Scientist: The target is a pyridoxamine 5'-phosphate oxidase family protein from a Vulcanimicrobiota bacterium.

Target sequence: MRTVTTETGKLGRNEIEELLREEFIARIGYVDRRGYPYIVPVTYAYDGISFLGYTADGAKLEAMRHHPRVCVEVDRVRDAANWESVVAIGHFAELRGESAVDAVFRIGERLRTIAIADGSSDSARRTYVERLRAPGIAYRIRIEQIHGRFARTAG

Starting nanobody, numbered sequentially: QVQLQESGGGLVQPGGSLRLSCAASGSTSSSNLMGWYRQTPGNQRELVATIFSSFIINYADSLKGRFTISRENAENTVYLQMNSLKPEDTAIYYCKYMVRKSPDRRAQYWGQGTQVTVSS

Backbone model:
Amino acid sequence: MRTVTTETGKLGRNEIEELLREEFIARIGYVDRRGYPYIVPVTYAYDGISFLGYTADGAKLEAMRHHPRVCVEVDRVRDAANWESVVAIGHFAELRGESAVDAVFRIGERLRTIAIADGSSDSARRTYVERLRAPGIAYRIRIEQIHGRFARTAG
Amino acid sequence: QVQLQESGGGLVQPGGSLRLSCAASGSTSSSNLMGWYRQTPGNQRELVATIFSSFIINYADSLKGRFTISRENAENTVYLQMNSLKPEDTAIYYCKYMVRKSPDRRAQYWGQGTQVTVSS
Repeated sequence: MRTVTTETGKLGRNEIEELLREEFIARIGYVDRRGYPYIVPVTYAYDGISFLGYTADGAKLEAMRHHPRVCVEVDRVRDAANWESVVAIGHFAELRGESAVDAVFRIGERLRTIAIADGSSDSARRTYVERLRAPGIAYRIRIEQIHGRFARTAG
Repeated sequence: QVQLQESGGGLVQPGGSLRLSCAASGSTSSSNLMGWYRQTPGNQRELVATIFSSFIINYADSLKGRFTISRENAENTVYLQMNSLKPEDTAIYYCKYMVRKSPDRRAQYWGQGTQVTVSS
């Protein structure tokens, strides 16, 4: 009987960078005013030092304004034995002026690239784009600590 | 190279409305950010509003609710609808066009500006 070996380990710096630049959904872990933890999926862009986001005003944004130290996770899961995951601890800030313009540009580019590469249906893509037309707020989460792990089936 | 032509400025009374237009021509891209900035004498240009392609809109906080940016699908023309104008809105309004030229470089282009004067 042949044994399949799963290797696990830490992602190197280049592997972390590649994952963050290729993926488009992150999970933000934040704490609300009552002290309860929440995890929500968000679209993001990565500029090498921060996660950039764009969202409507609401409970998530209010919570992060009040408790700006947050956790961000990004992963790529092919199956149970083959995955990569990056976890970052970072600091939230709302962006204004030119910083917000830069973030909006990067997020827009990321979303357009995803829509083209994904070959998503016109209906789904249209709905998502229309939701983003509403005025929103740009933010960043400056990375303070980051590490990644993986699992792979060996050879 | 991209050229920008603003129009729609002029003299208006307080409480009135104006609609600015900015048409981009030349080496344009469908993946672009366009927007409006304004400038008074002695001050830096200040952000008014931007729109990326046709789906991500950003406004300066102080102008929310009175100004609306929009564009026609697939067009290189953006509009700024300005309502409830105040003397403080008197400024030269500039159009901006921003696009990625290469993986490491973005280009920005500015129009010549259009004057908006709200009589005091």

Colleague: All structures and binding outcomes here are computed predictions, not measurements.

Scientist: The first step is S30→T/T50→R/S53→D/F55→Y. In CDR1, S30 hydrogen-bonds to target R112. In CDR2, T50 rests on target V101, S53 grazes R112, and F55 meets V129 and the R133 backbone. What happens?

Colleague: The set is predicted to impair binding severely, and no reliable pose emerges. Arginine may be too large and charged beside target V101, but no change is isolated.

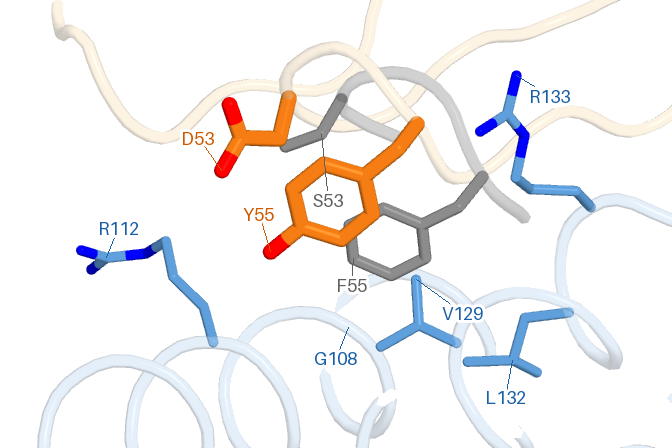
F55→Y and S53→D near target R112, V129 and R133, with old side chains gray, new ones orange and target residues blue. Dashes in these pictures mark polar contacts in a single prediction; the text counts only contacts that most of the models share.

Scientist: Next is F52→Y/N58→L in CDR2. F52 lies against target F105, G108 and E109, while N58 skims A100, V101, V104 and G136.

Colleague: This scores far above the start and becomes the working design. Y52 adds hydrogen bonds to target E109, and L58 nestles against Y54, A100, V101 and V104. Leucine plausibly suits that hydrophobic patch better than a polar amide, though either change could contribute.

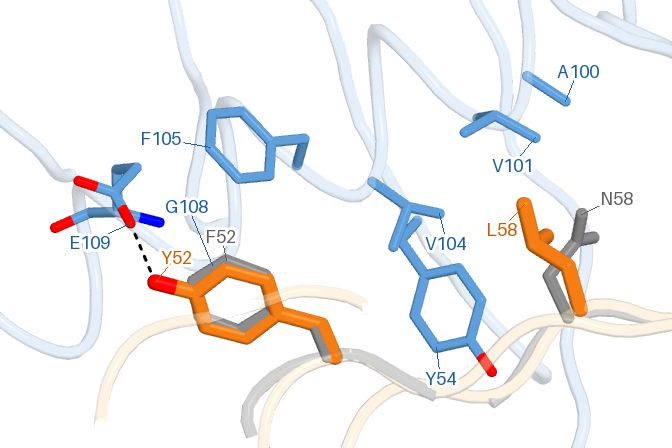
F52→Y and N58→L with target A100, V101, V104, F105 and E109.

Scientist: What about S30→T/F55→Y? S30 now only brushes target R112, and F55 leans on V129.

Colleague: They are predicted to be harmless, without gain, so the working design stays. T30 makes no lasting contact and Y55 shifts to target L132. That points suspicion for the first step toward T50→R or S53→D.

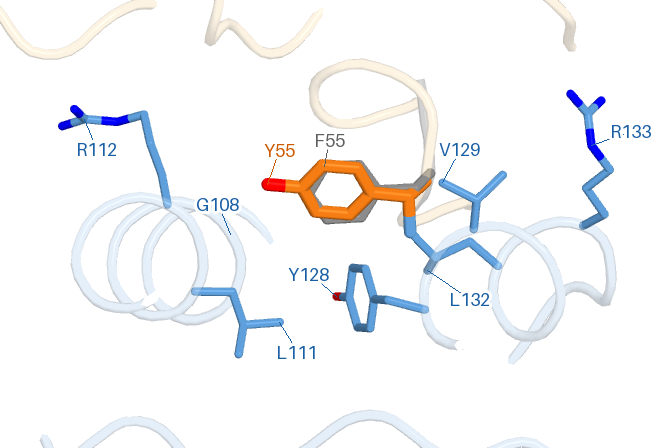
F55→Y near target V129, L132 and R133.

Scientist: And I56→P/Y59→H? I56 sits among target Y54, V104 and I107, and Y59 covers P135.

Colleague: That pair scores far below the working design. P56 only grazes target L132 and R133, and H59 loses steady contact. The backbone hydrogen bond from binder I57 to target Y54 disappears, as does the salt bridge from binder D61 to target R96. Proline may distort this stretch of CDR2.

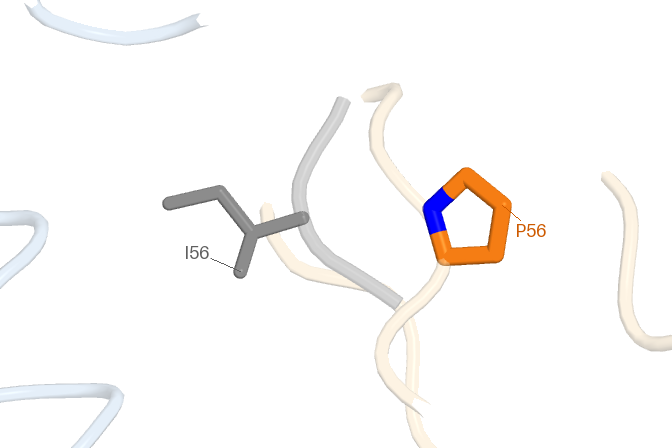
I56→P, with the old binder laid onto the new pose and no target residue near enough to draw.

Scientist: Take S54→G/R100→M. Binder S54 hardly reaches target R133. In CDR3, R100 contacts target F105 and forms a salt bridge with E109.

Colleague: Predicted binding is essentially unchanged, and neither is kept. G54 remains peripheral, while M100 still lies against target F105 and E109, suggesting that the salt bridge is dispensable.

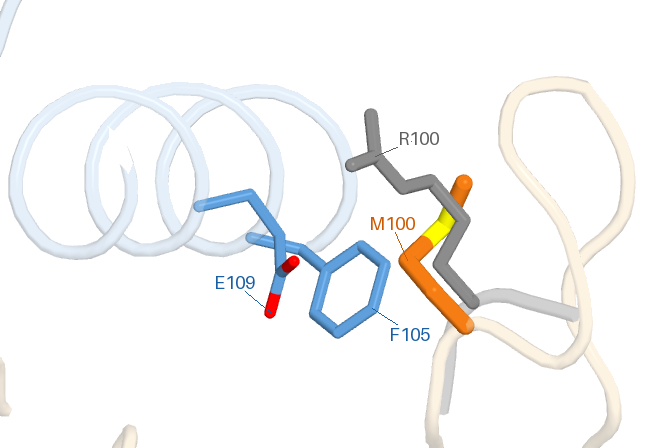
R100→M beside target F105 and E109.

Scientist: How does S31→R/L33→F fare in CDR1? S31 hydrogen-bonds to target E109 and touches R112, and L33 contacts V101 and F105.

Colleague: It is predicted to be very harmful. R31 gains a salt bridge with target E109 and F33 keeps leucine's partners, but binder Y52 loses its bond to the E109 backbone and L58 leaves V101. The extra bulk may displace these neighbors.

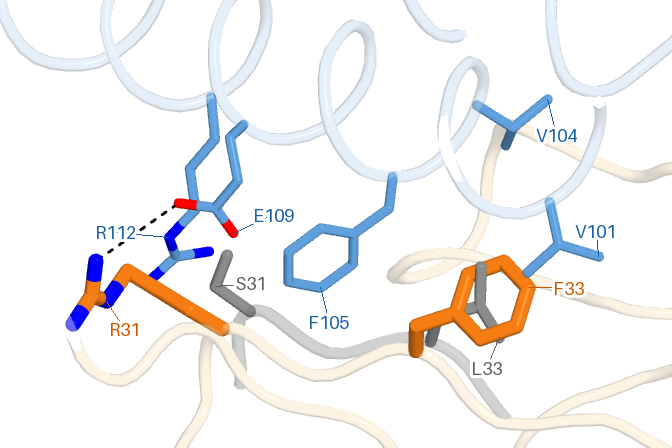
L33→F and S31→R with target V101, F105, E109 and R112.

Scientist: Then L58→I/R100→Y? L58 occupies the target's hydrophobic patch around V104, and R100 pairs with E109.

Colleague: The result scores level with the working design, which stands. I58 holds target Y54, A100 and V104, while binder T50 picks up V101. Y100 lies against target F105 and E109. Another aliphatic residue apparently serves at 58.

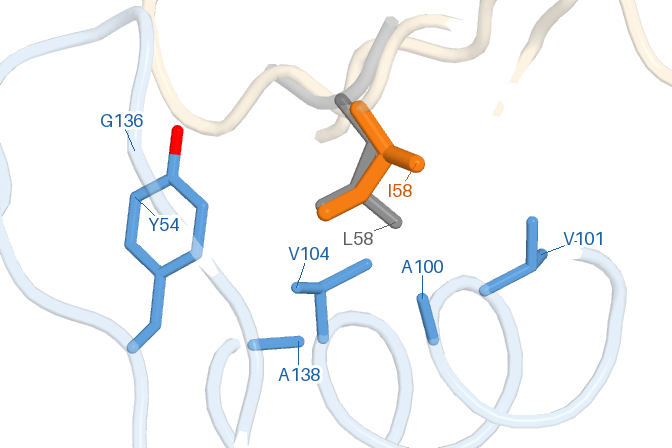
L58→I among target Y54, A100, V101 and V104.

Scientist: Consider L58→N/M98→L/R100→Q/R105→E. L58 fills that same patch. In CDR3, M98 and R100 touch target F105, R100 also pairs with E109, and R105 has no stable partner.

Colleague: Together they are predicted to impair binding. L98 and Q100 retain their packing and E105 stays free, but N58 only skims the patch. Losing leucine's hydrophobic contact is the likeliest cause.

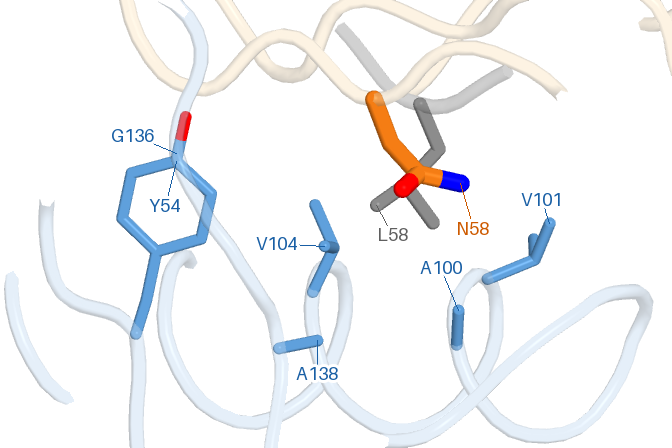
L58→N facing target Y54, A100, V101 and V104.

Scientist: What of T50→F/I56→W? T50 scarcely meets target V101, and I56 contacts Y54, V104 and I107.

Colleague: The modelled complex scores far below the working design. F50 spreads over target A100, V101 and V104, and W56 extends to G108, L111 and V129. However, binder L58 loses V101 and V104, so the rings may crowd out a well-fitting residue.

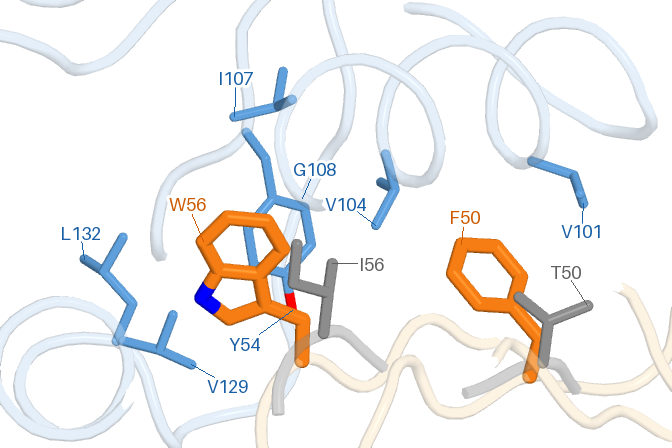
I56→W and T50→F with target Y54, V101, V104 and I107.

Scientist: Now S30→A/Y52→F. S30 brushes target R112, while Y52 lies along F105, G108 and E109 and hydrogen-bonds to E109.

Colleague: This is predicted to be harmless but no help, so it isn't kept. A30 still grazes target R112, and F52 keeps the packing without the hydrogen bonds. That suggests N58→L supplies most of the second step's gain.

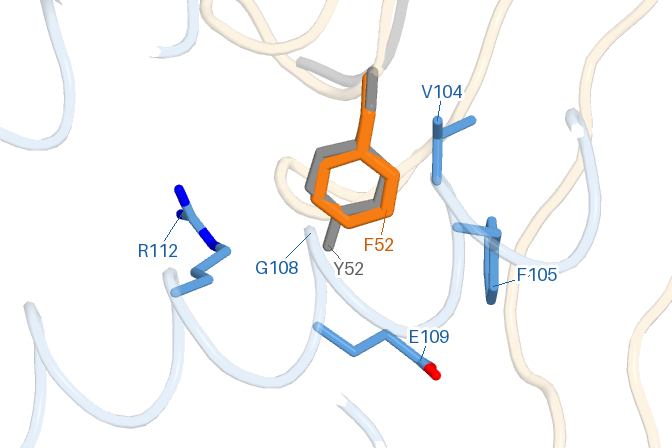
Y52→F against target F105, G108 and E109.

Scientist: And Y52→W/F55→I/L58→N/R106→P? Y52 and L58 contact the target helix bearing V104 and F105, and F55 touches V129. Binder R106 meets target F105 and pairs with D102, though it is also near the target's own R106.

Colleague: The combination is predicted to be very harmful and yields no dependable pose. Lost hydrophobic packing, a lost salt bridge or tryptophan's bulk could each matter.

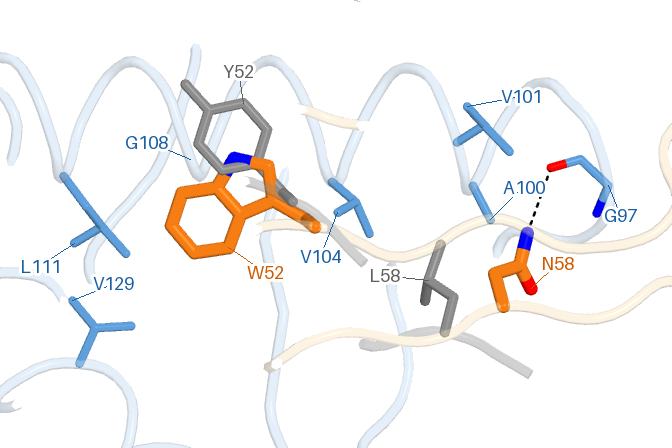
Y52→W and L58→N near target A100, V101, V104 and G108.

Scientist: Next comes T50→V/I56→L/I57→E/M98→L. T50 skims target V101, I56 contacts Y54, V104 and I107, I57 bonds through its backbone to Y54, and M98 rests on F105.

Colleague: These are predicted to improve binding, and all enter the working design. V50 now sits against target V101, while the others keep their partners. Replacing threonine's hydroxyl with a methyl plausibly suits that nonpolar spot, but the credit can't be divided.

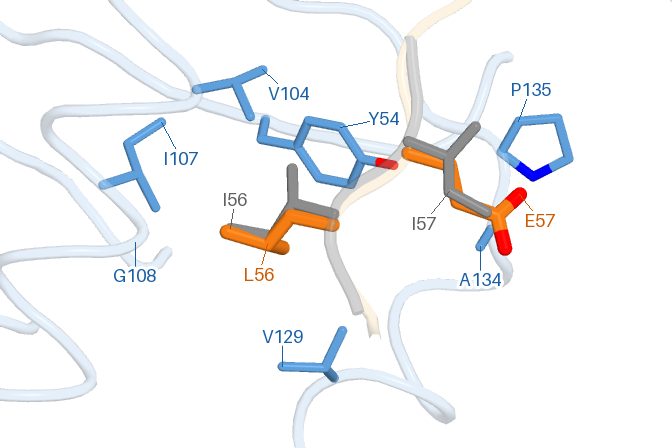
I56→L and I57→E near target Y54, V104, I107 and A134.

Scientist: What about S54→R/E57→I? Binder S54 has no steady contact, and E57 makes the backbone bond to target Y54.

Colleague: The pair scores above the working design and is carried forward. I57 keeps that bond and packs against target A134, which R54 only brushes. Binder L33 also gains target V104, and Y52 bonds to the G108 backbone. A nonpolar side chain may suit A134 better than glutamate, although R54 could contribute.

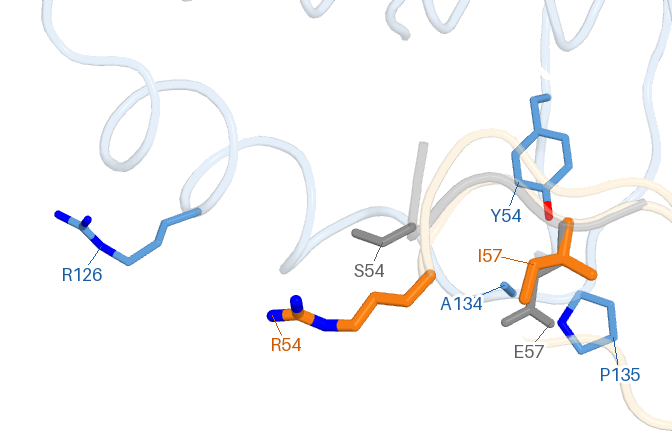
E57→I and S54→R with target Y54, R126, A134 and P135.

Scientist: Then S30→G/L56→N? S30 hydrogen-bonds to target R112 here, and L56 contacts Y54, I107 and L132.

Colleague: Those changes are predicted to be harmful. G30 loses contact, and N56 touches its surroundings only loosely. Since position 30 tolerates threonine and alanine in earlier steps, the polar amide in a hydrophobic pocket is the stronger suspect.

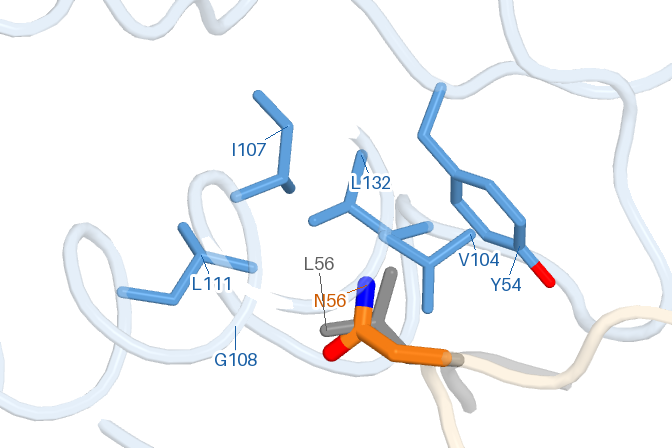
L56→N among target Y54, V104, I107 and L132.

Scientist: And F55→K/L58→G? F55 leans on target V129, and L58 on A100, V101 and V104.

Colleague: That is predicted to impair binding sharply. K55 still reaches target V129 but brings positive charge near R133, while G58 has no side chain to cover the patch. Binder I57 also loses target A134. Repulsion and lost packing may both contribute.

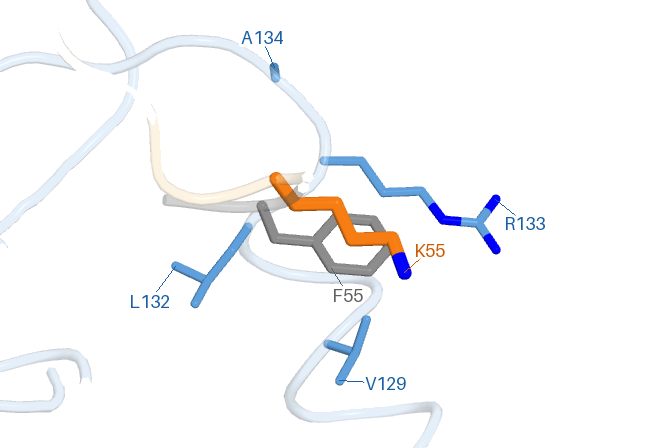
F55→K near target V129, L132 and R133.

Scientist: Which design is best overall?

Colleague: The one reached with S54→R/E57→I. It scores far above the start, has a confidently predicted interface, and carries T50→V/F52→Y/S54→R/I56→L/N58→L/M98→L.

Final sequence: QVQLQESGGGLVQPGGSLRLSCAASGSTSSSNLMGWYRQTPGNQRELVAVIYSRFLILYADSLKGRFTISRENAENTVYLQMNSLKPEDTAIYYCKYLVRKSPDRRAQYWGQGTQVTVSS

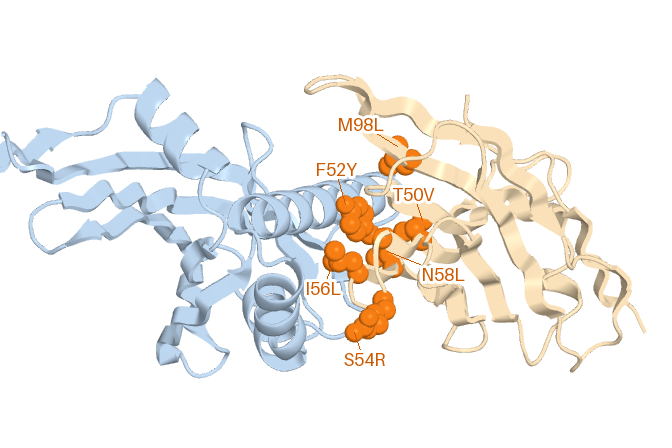
The whole final complex, with the target pale blue, the binder pale orange and side chains that differ from the start as orange spheres.

Scientist: So what does this target want from a binder?

Colleague: The predictions favor snug hydrophobic packing along the target helix spanning A100 to E109, mostly from CDR2. The best-supported preference is leucine or isoleucine at binder 58. Either also suits 56, beside target Y54 and I107. Valine at 50 and leucine at 33 fit against target V101, and isoleucine at 57 meets A134 while its backbone bonds to Y54. Phenylalanine or tyrosine serves at 52 and 55, and binder Y59 covers target P135.

Binder Y37 and K96 engage target E98, while binder D61 and R106 pair with target R96 and D102 respectively, though none is tested alone. Binder positions 30 and 100 appear tolerant.

With the caution that the changes come in groups, the predictions argue against asparagine or glycine at 58, asparagine or proline at 56, lysine at 55, and bulkier residues at 33, 50 and 56, even when they add contacts.